# Side-chain swaps in a minibinder against a Nitrosopumilus output domain-containing protein

A phenylalanine on a loop, set between a leucine and a glycine, was the landmark of this site on the Nitrosopumilus output domain-containing protein from a Thermoprotei archaeon. Around it lay a second phenylalanine, several valines and a number of charged residues.

Target sequence: MGLPTRARLVKEAVDEALSLFGPSVREVVYYHCEVKFGVKREEVVFRLGELMSCLEEIFSEASKVVERQILDRLSVKLKVDLKGRGLRELAEGLEELLASL

Starting binder, 77 residues: MKTKEEKLAERLAKIPKNPKSNSVEAVKLRIEALEMIVEAKKEKDPETAKELQEIIDELKERLERLIKGEFSQEKSQ

Predicted structure:
């Protein structure tokens, strides 16, 4: 499986995870990432650390709950164990994640 | 034409990047965003919705203190 196909799977999983908060919240998150961090929605998969920063700005102390929900859904969708990892840790190990798919 | 979601996101983008911002507007917007998540989750994941609602309740108490402090500082004598 080539890198673009693997990245698409992760992007689809992120998109689905955000959709579980409702379509309004998903669009708020994507808009905030683009406007404030310059991250387009198709680029979010490559910049999960910036995604976490967006969540912190939007949700403050609740961002950890939101992060956990995203990671739980990603773990299910991608069939990988992400327990004990944050979005920033996942961003640092993105190459390893993509290779494991 | 901007959707309701785009209008909310624009207001959120005006908040300083510092997550410790406690302006009345910042706290109000965070409550609005979290209430959208609670509404989406309460039927399918009531435990998460409860956890988020507890955070919302604390934010509402913080909001009341911020508003009360602003009125106390601005009261005419």
């Amino acid at each position: 499986m080539g890198l673009p196909t693997r990245a698409r799977l992760v992007k689809e999983a992120v998109d689905e995870a955000l959709s579980l908060f409702g379509p309004s919240v998903r669009e708020v998150v994507y808009y905030h990432c683009e406007v404030k961090f310059g991250v387009k929605r198709e680029e979010v998969v490559f910049r999960l650390g910036e995604l976490m920063s967006c969540l912190e700005e939007i949700f403050s102390e609740a961002s950890k709950v939101v992060e956990r929900q995203i990671l739980d859904r990603l773990s299910v969708k991608l069939k990988v164990d992400l327990k004990g990892r944050g979005l920033r840790e996942l961003a640092e190990g993105l190459e390893e994640l993509l290779a494991s798919l | 034409m901007k959707t309701k979601e785009e209008k909310l996101a624009e207001r959120l983008a005006k908040i300083p990047k510092n997550p410790k911002s406690n302006s009345v507007e910042a706290v109000k917007l965070r409550i609005e965003a979290l209430e959208m998540i609670v509404e989406a989750k309460k039927e399918k994941d009531p435990e998460t919705a409860k956890e988020l609602q507890e955070i919302i309740d604390e934010l509402k108490e913080r909001l009341e203190r911020l508003i009360k402090g602003e009125f106390s500082q601005e009261k005419s004598q």

The starting binder laid its first helix along the target's S24, V28 and Y31, its second across F21 and F59, and its third against E61, V65 and Q69. All structures and binding effects described here were predicted from modelled interfaces, and none was measured. Each mutant was made from the best design so far and compared with it.

## A13V

The A13V mutant was predicted to bind the target far worse. The binder's A13, in the first helix, had only grazed the target's H32, V35 and K36, and with valine no reliable binding arrangement emerged. A branched side chain may have been awkward there, either for lack of room or because valine suits helices less well than alanine.

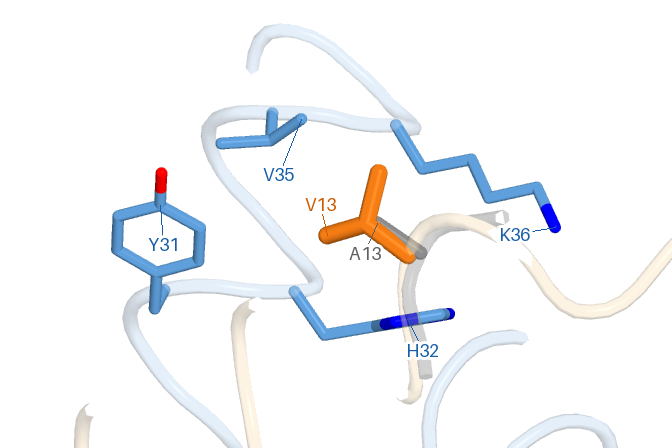
A13V laid onto the earlier pose, with the old side chain in gray, the new one in orange and the target's Y31, H32, V35 and K36 in blue. Dashes in these pictures mark polar contacts in a single prediction; the text follows the consensus of the predictions, so the two can differ.

## R30H

With R30H, the binder was expected to hold the target far less firmly. From the second helix, R30 had hydrogen-bonded to the backbone of the target's E57 and rested against S60. The mutant could not be placed with confidence, plausibly because histidine lacked the reach of arginine.

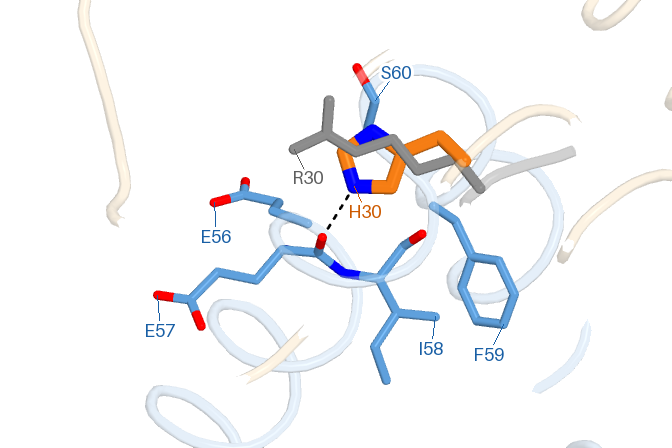
R30H beside the target's stretch from E56 to S60.

## P19Q

P19Q appeared highly detrimental to predicted binding. This binder loop residue had made a backbone hydrogen bond to the target's S60, and the mutant found no dependable fit. Glutamine offers the same backbone carbonyl, so the loss may have reflected the way proline's ring restrains a loop.

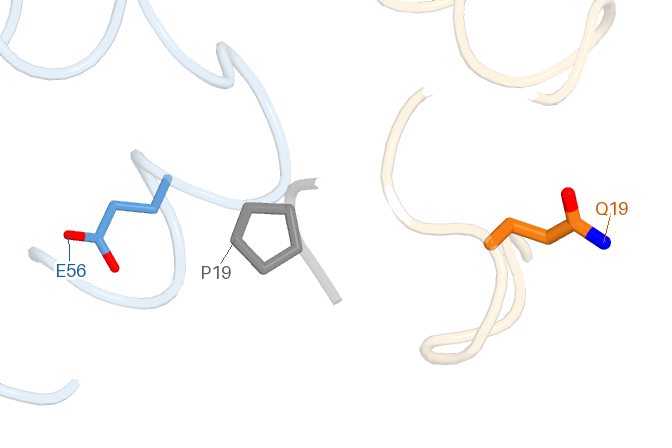
P19Q laid onto the earlier pose, near the target's E56.

## T48Y

For T48Y, the prediction was strongly unfavorable. On the third helix, T48 had touched and hydrogen-bonded to the target's Q69, whereas tyrosine left the whole complex uncertain. The aromatic ring was probably too large for the space.

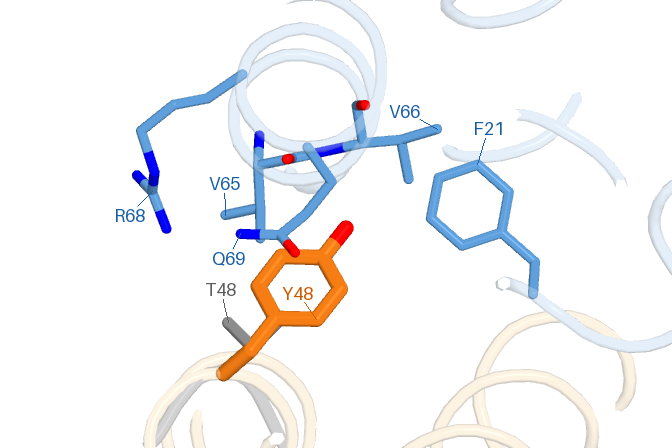
T48Y laid onto the earlier pose, among the target's F21, V65, R68 and Q69.

## K17R/L34Q/I37M

The K17R/L34Q/I37M mutant was predicted to bind better, and all three swaps were carried forward. In the binder's loop, K17 had leaned on the target's K36 and E57, while arginine found no steady partner at this stage. On the second helix, Q34 kept leucine's contact with the target's A62 but lost F59. M37 retained the target's F21 and F59 and traded V25 for A62.

The binder also shifted, bringing its E5, L8 and A9 against the target's F21, V25 and S24, respectively, at the cost of the hydrogen bond from E5 to S24. Flexible methionine may have fitted the two phenylalanines well, but no swap was tested alone, so the gain belonged to the set.

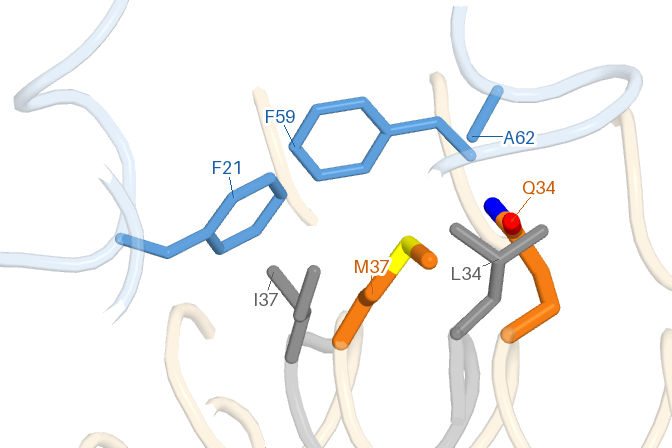
I37M and L34Q by the target's F21, F59 and A62, with the old binder laid onto the new pose.

## E51D

With E51D, the modelled binder held the target less firmly. On the third helix, E51 had lain against the target's V65 and formed a salt bridge with R68. Aspartate lost the bridge and only brushed V65, suggesting that the charge needed glutamate's extra carbon to reach its partner.

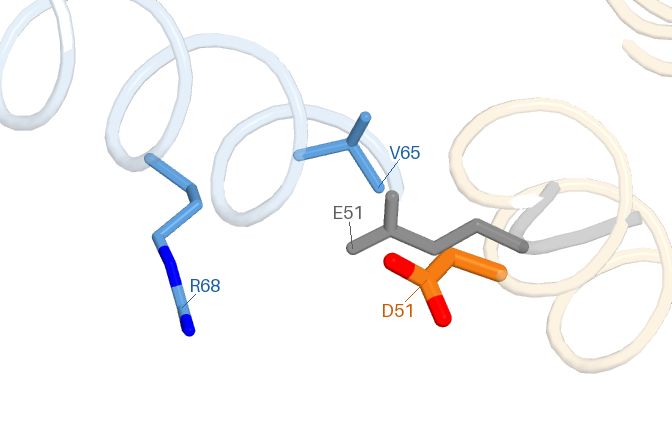
E51D next to the target's V65 and R68.

## K20H

K20H appeared detrimental to computed binding. In the binder's loop, K20 had made only glancing contact with the target's E56, and histidine made none that lasted. The binder moved back toward its starting position, with E5 leaving the target's F21 for S24 and L8 losing the target's V25. The local contacts did not explain that movement.

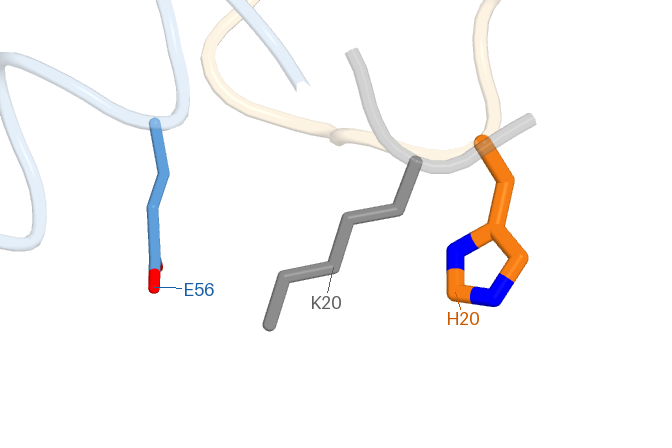
K20H near the target's E56.

## A9I

A9I came out as unfavorable in the prediction. The binder's A9 had sat against the target's S24 and V25, but isoleucine lay on V28 and Y31 instead. In the shifted complex, the binder's L8 and L12 both lost the target's V25, and its E5 lost F21. A small side chain at position 9 probably let the first helix settle close to this hydrophobic patch.

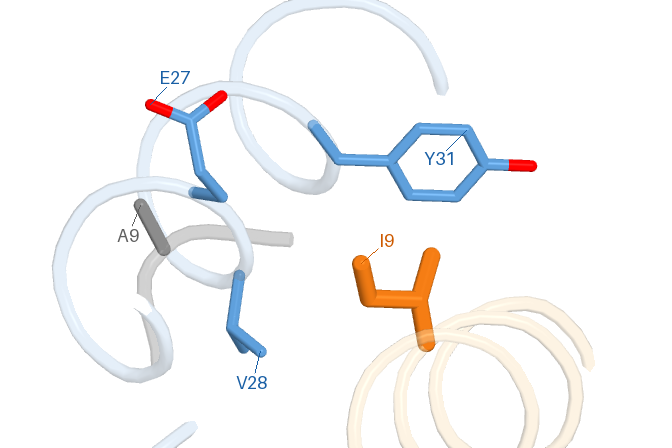
A9I by the target's E27, V28 and Y31, with the old binder laid onto the new pose.

## E5R/L8D/R62M

The E5R/L8D/R62M mutant was predicted to bind about the same and was not kept. Binder position 5 moved from the target's F21 to P23, S24 and E27. Position 8 exchanged the target's F21 and V25 for a hydrogen bond to S24, and position 62, on the third helix, lost its salt bridge to the target's E61. New polar contacts in the shifted pose may have offset the losses, although the separate effects remained unknown.

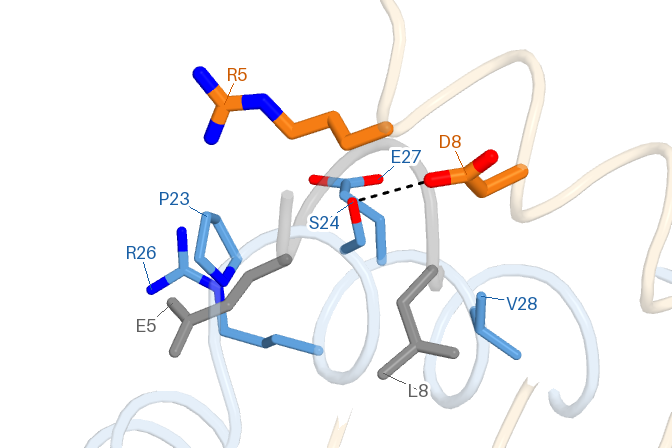
E5R and L8D by the target's P23, S24 and E27, with the old binder laid onto the new pose.

## A40V

With A40V, the binder was expected to hold the target more firmly, and the swap was kept. On the second helix, alanine had scarcely reached the target's F21, whereas valine pressed against it. Fuller burial of the ring likely outweighed a lost contact between the binder's I15 and the target's H32.

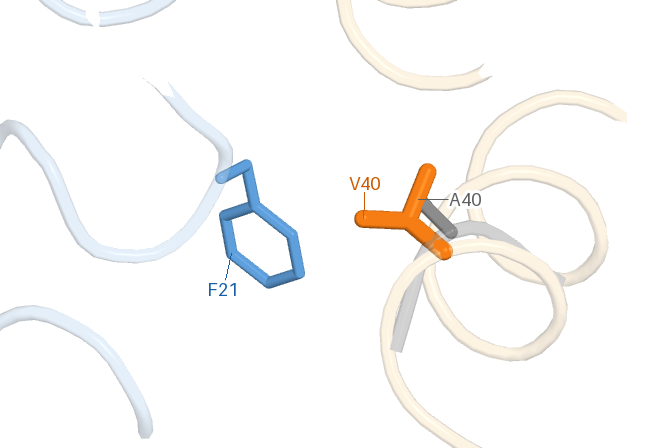
A40V beside the target's F21.

## L8M

L8M appeared severely detrimental to modelled binding. The binder's L8 had covered the target's F21 and V25, but methionine kept no stable contact, and the first helix shifted so that A9 met the target's Y31. Hydrophobicity alone seemed insufficient to hold the earlier pose, which may have depended on leucine's branched shape.

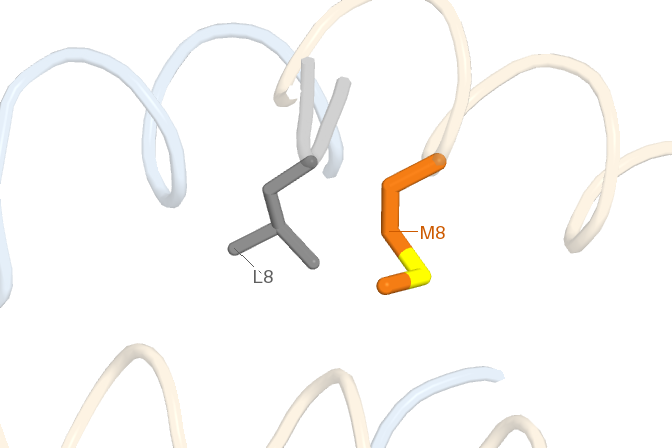
L8M with the old binder laid onto the new pose and no target residue close enough to draw.

## E5K

For E5K, the prediction was strongly unfavorable. The binder's E5 had touched the target's F21 and G22, and lysine gave no trustworthy complex. No salt bridge had been at stake, and arginine had been tolerated here alongside other swaps, so neither contacts nor charge fully explained the result.

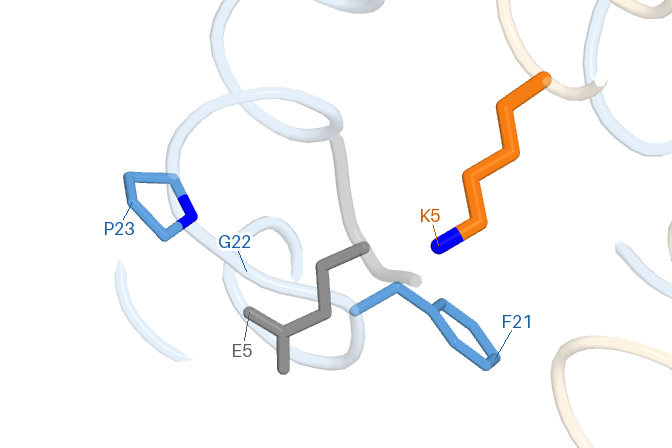
E5K laid onto the earlier pose, near the target's F21, G22 and P23.

## T48I

The T48I mutant was predicted to bind better and became the best design so far. By this stage, the binder's T48 only skimmed the target's V65 and Q69. Isoleucine nestled against the target's L20 and V65, while the binder's K41 gained contact with L20 and its I55 with the target's A62. Together with the earlier tyrosine result, this suggested room for a medium-sized aliphatic side chain.

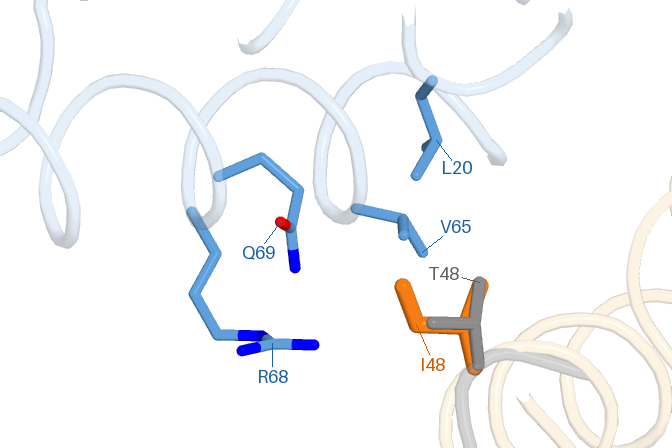
T48I among the target's L20, V65, R68 and Q69.

## A13W/M37N/E51I

With A13W/M37N/E51I, the modelled binder held the target far less firmly and had no well-defined position. Binder residue A13 had touched the target's V28, M37 its F21, F59 and A62, and E51 its R68. Added bulk, a polar amide in a hydrophobic patch and the removal of a salt bridge could each have contributed.

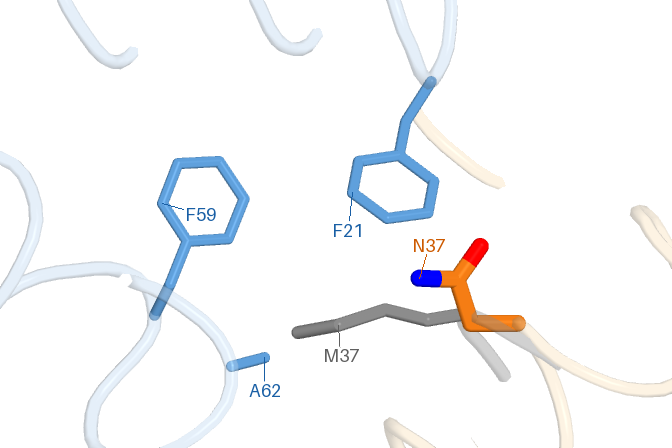
M37N laid onto the earlier pose, by the target's F21, F59 and A62.

## R30G

R30G appeared detrimental to predicted binding. The binder's R30 had by then lain along the target's S60 and formed a salt bridge with E61, and glycine kept neither contact. As with histidine, the loss of a long, positive side chain was a likely cause, and glycine may also have loosened the helix.

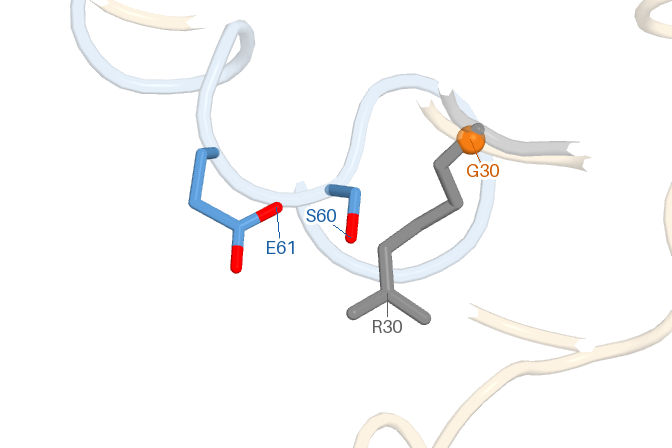
R30G next to the target's S60 and E61.

## L52Y

L52Y was computed to be strongly unfavorable. From the third helix, L52 had spanned the target's F21 and V65, and with tyrosine no convincing complex formed. A larger ring with a polar tip probably could not fit this nonpolar space.

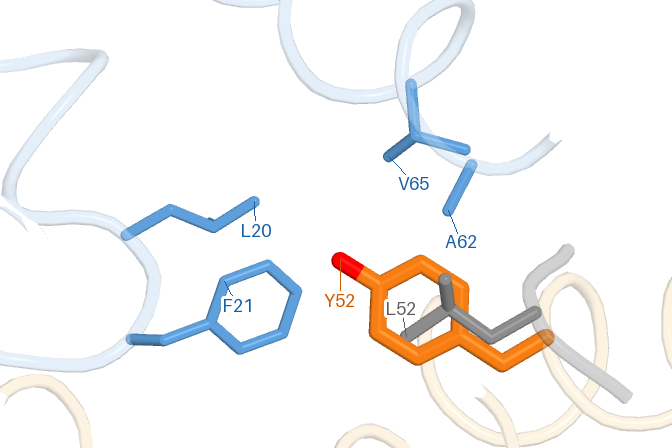
L52Y laid onto the earlier pose, among the target's L20, F21, A62 and V65.

## E5A

The E5A mutant was predicted to bind far worse. Glutamate had rested on the target's F21, whereas alanine sat on S24, and the binder's L8 lost the target's F21 and V25 as the pose changed. Glutamate seemed to help position the first helix, though length alone could not be the reason, since lysine had also fared badly.

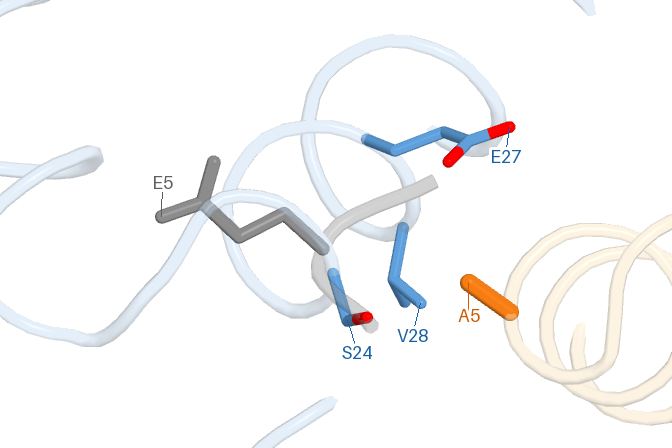
E5A by the target's S24, E27 and V28, with the old binder laid onto the new pose.

## L12Y

With L12Y, the binder was expected to hold the target less firmly. On the first helix, L12 had contacted the target's V25, I58 and F59, and tyrosine let go of V25. The binder's A13 and I55 also lost the target's V28 and A62, respectively, perhaps because the ring wedged the surfaces apart.

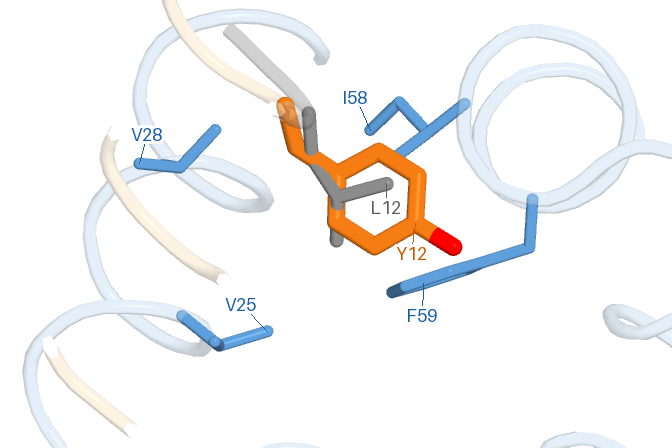
L12Y among the target's V25, V28, I58 and F59.

## K17R/L34Q/I37M/A40V/T48I

The best design overall carried K17R/L34Q/I37M/A40V/T48I. It was predicted to bind far better than the starting binder, with a confidently modelled interface.

Final sequence: MKTKEEKLAERLAKIPRNPKSNSVEAVKLRIEAQEMMVEVKKEKDPEIAKELQEIIDELKERLERLIKGEFSQEKSQ

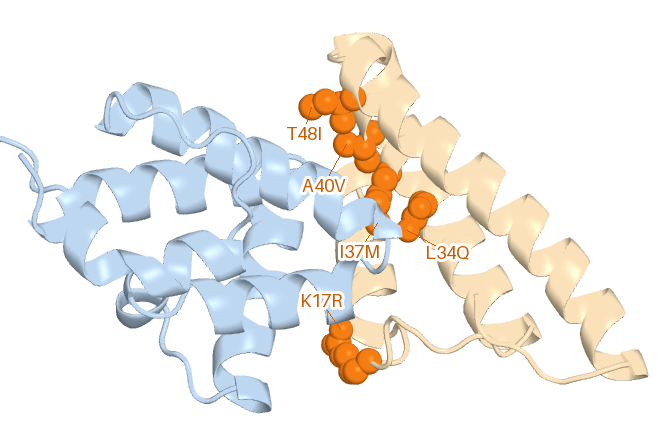
The final complex, with the target in pale blue, the binder in pale orange and the side chains changed from the start as orange spheres.

The predictions favored surrounding the target's F21, and the nearby L20, V25, F59 and V65, with medium-sized nonpolar side chains from all three binder helices. That meant leucine at 8, 12 and 52, methionine at 37, valine at 40 and isoleucine at 48. The gains at 40 and 48 were isolated by single swaps, and both turned a marginal contact into a close one. M37 was supported only together with R17 and Q34, which in the final model touched the target's H32 and hydrogen-bonded to its F59 backbone, respectively.

Around that core, the predictions favored long charged side chains, with the binder's R30 paired to the target's E61 and its E51 to the target's R68. The binder's R62 also paired with E61 but was never tested alone. Glutamate at binder position 5, alanine at 9 and 13, proline at 19 and lysine at 20 each fared better than their single replacements. The predictions argued against tyrosine at 12, 48 or 52, shorter side chains at 30 or 51, and most changes that drew the first helix away from the target's F21 and V25.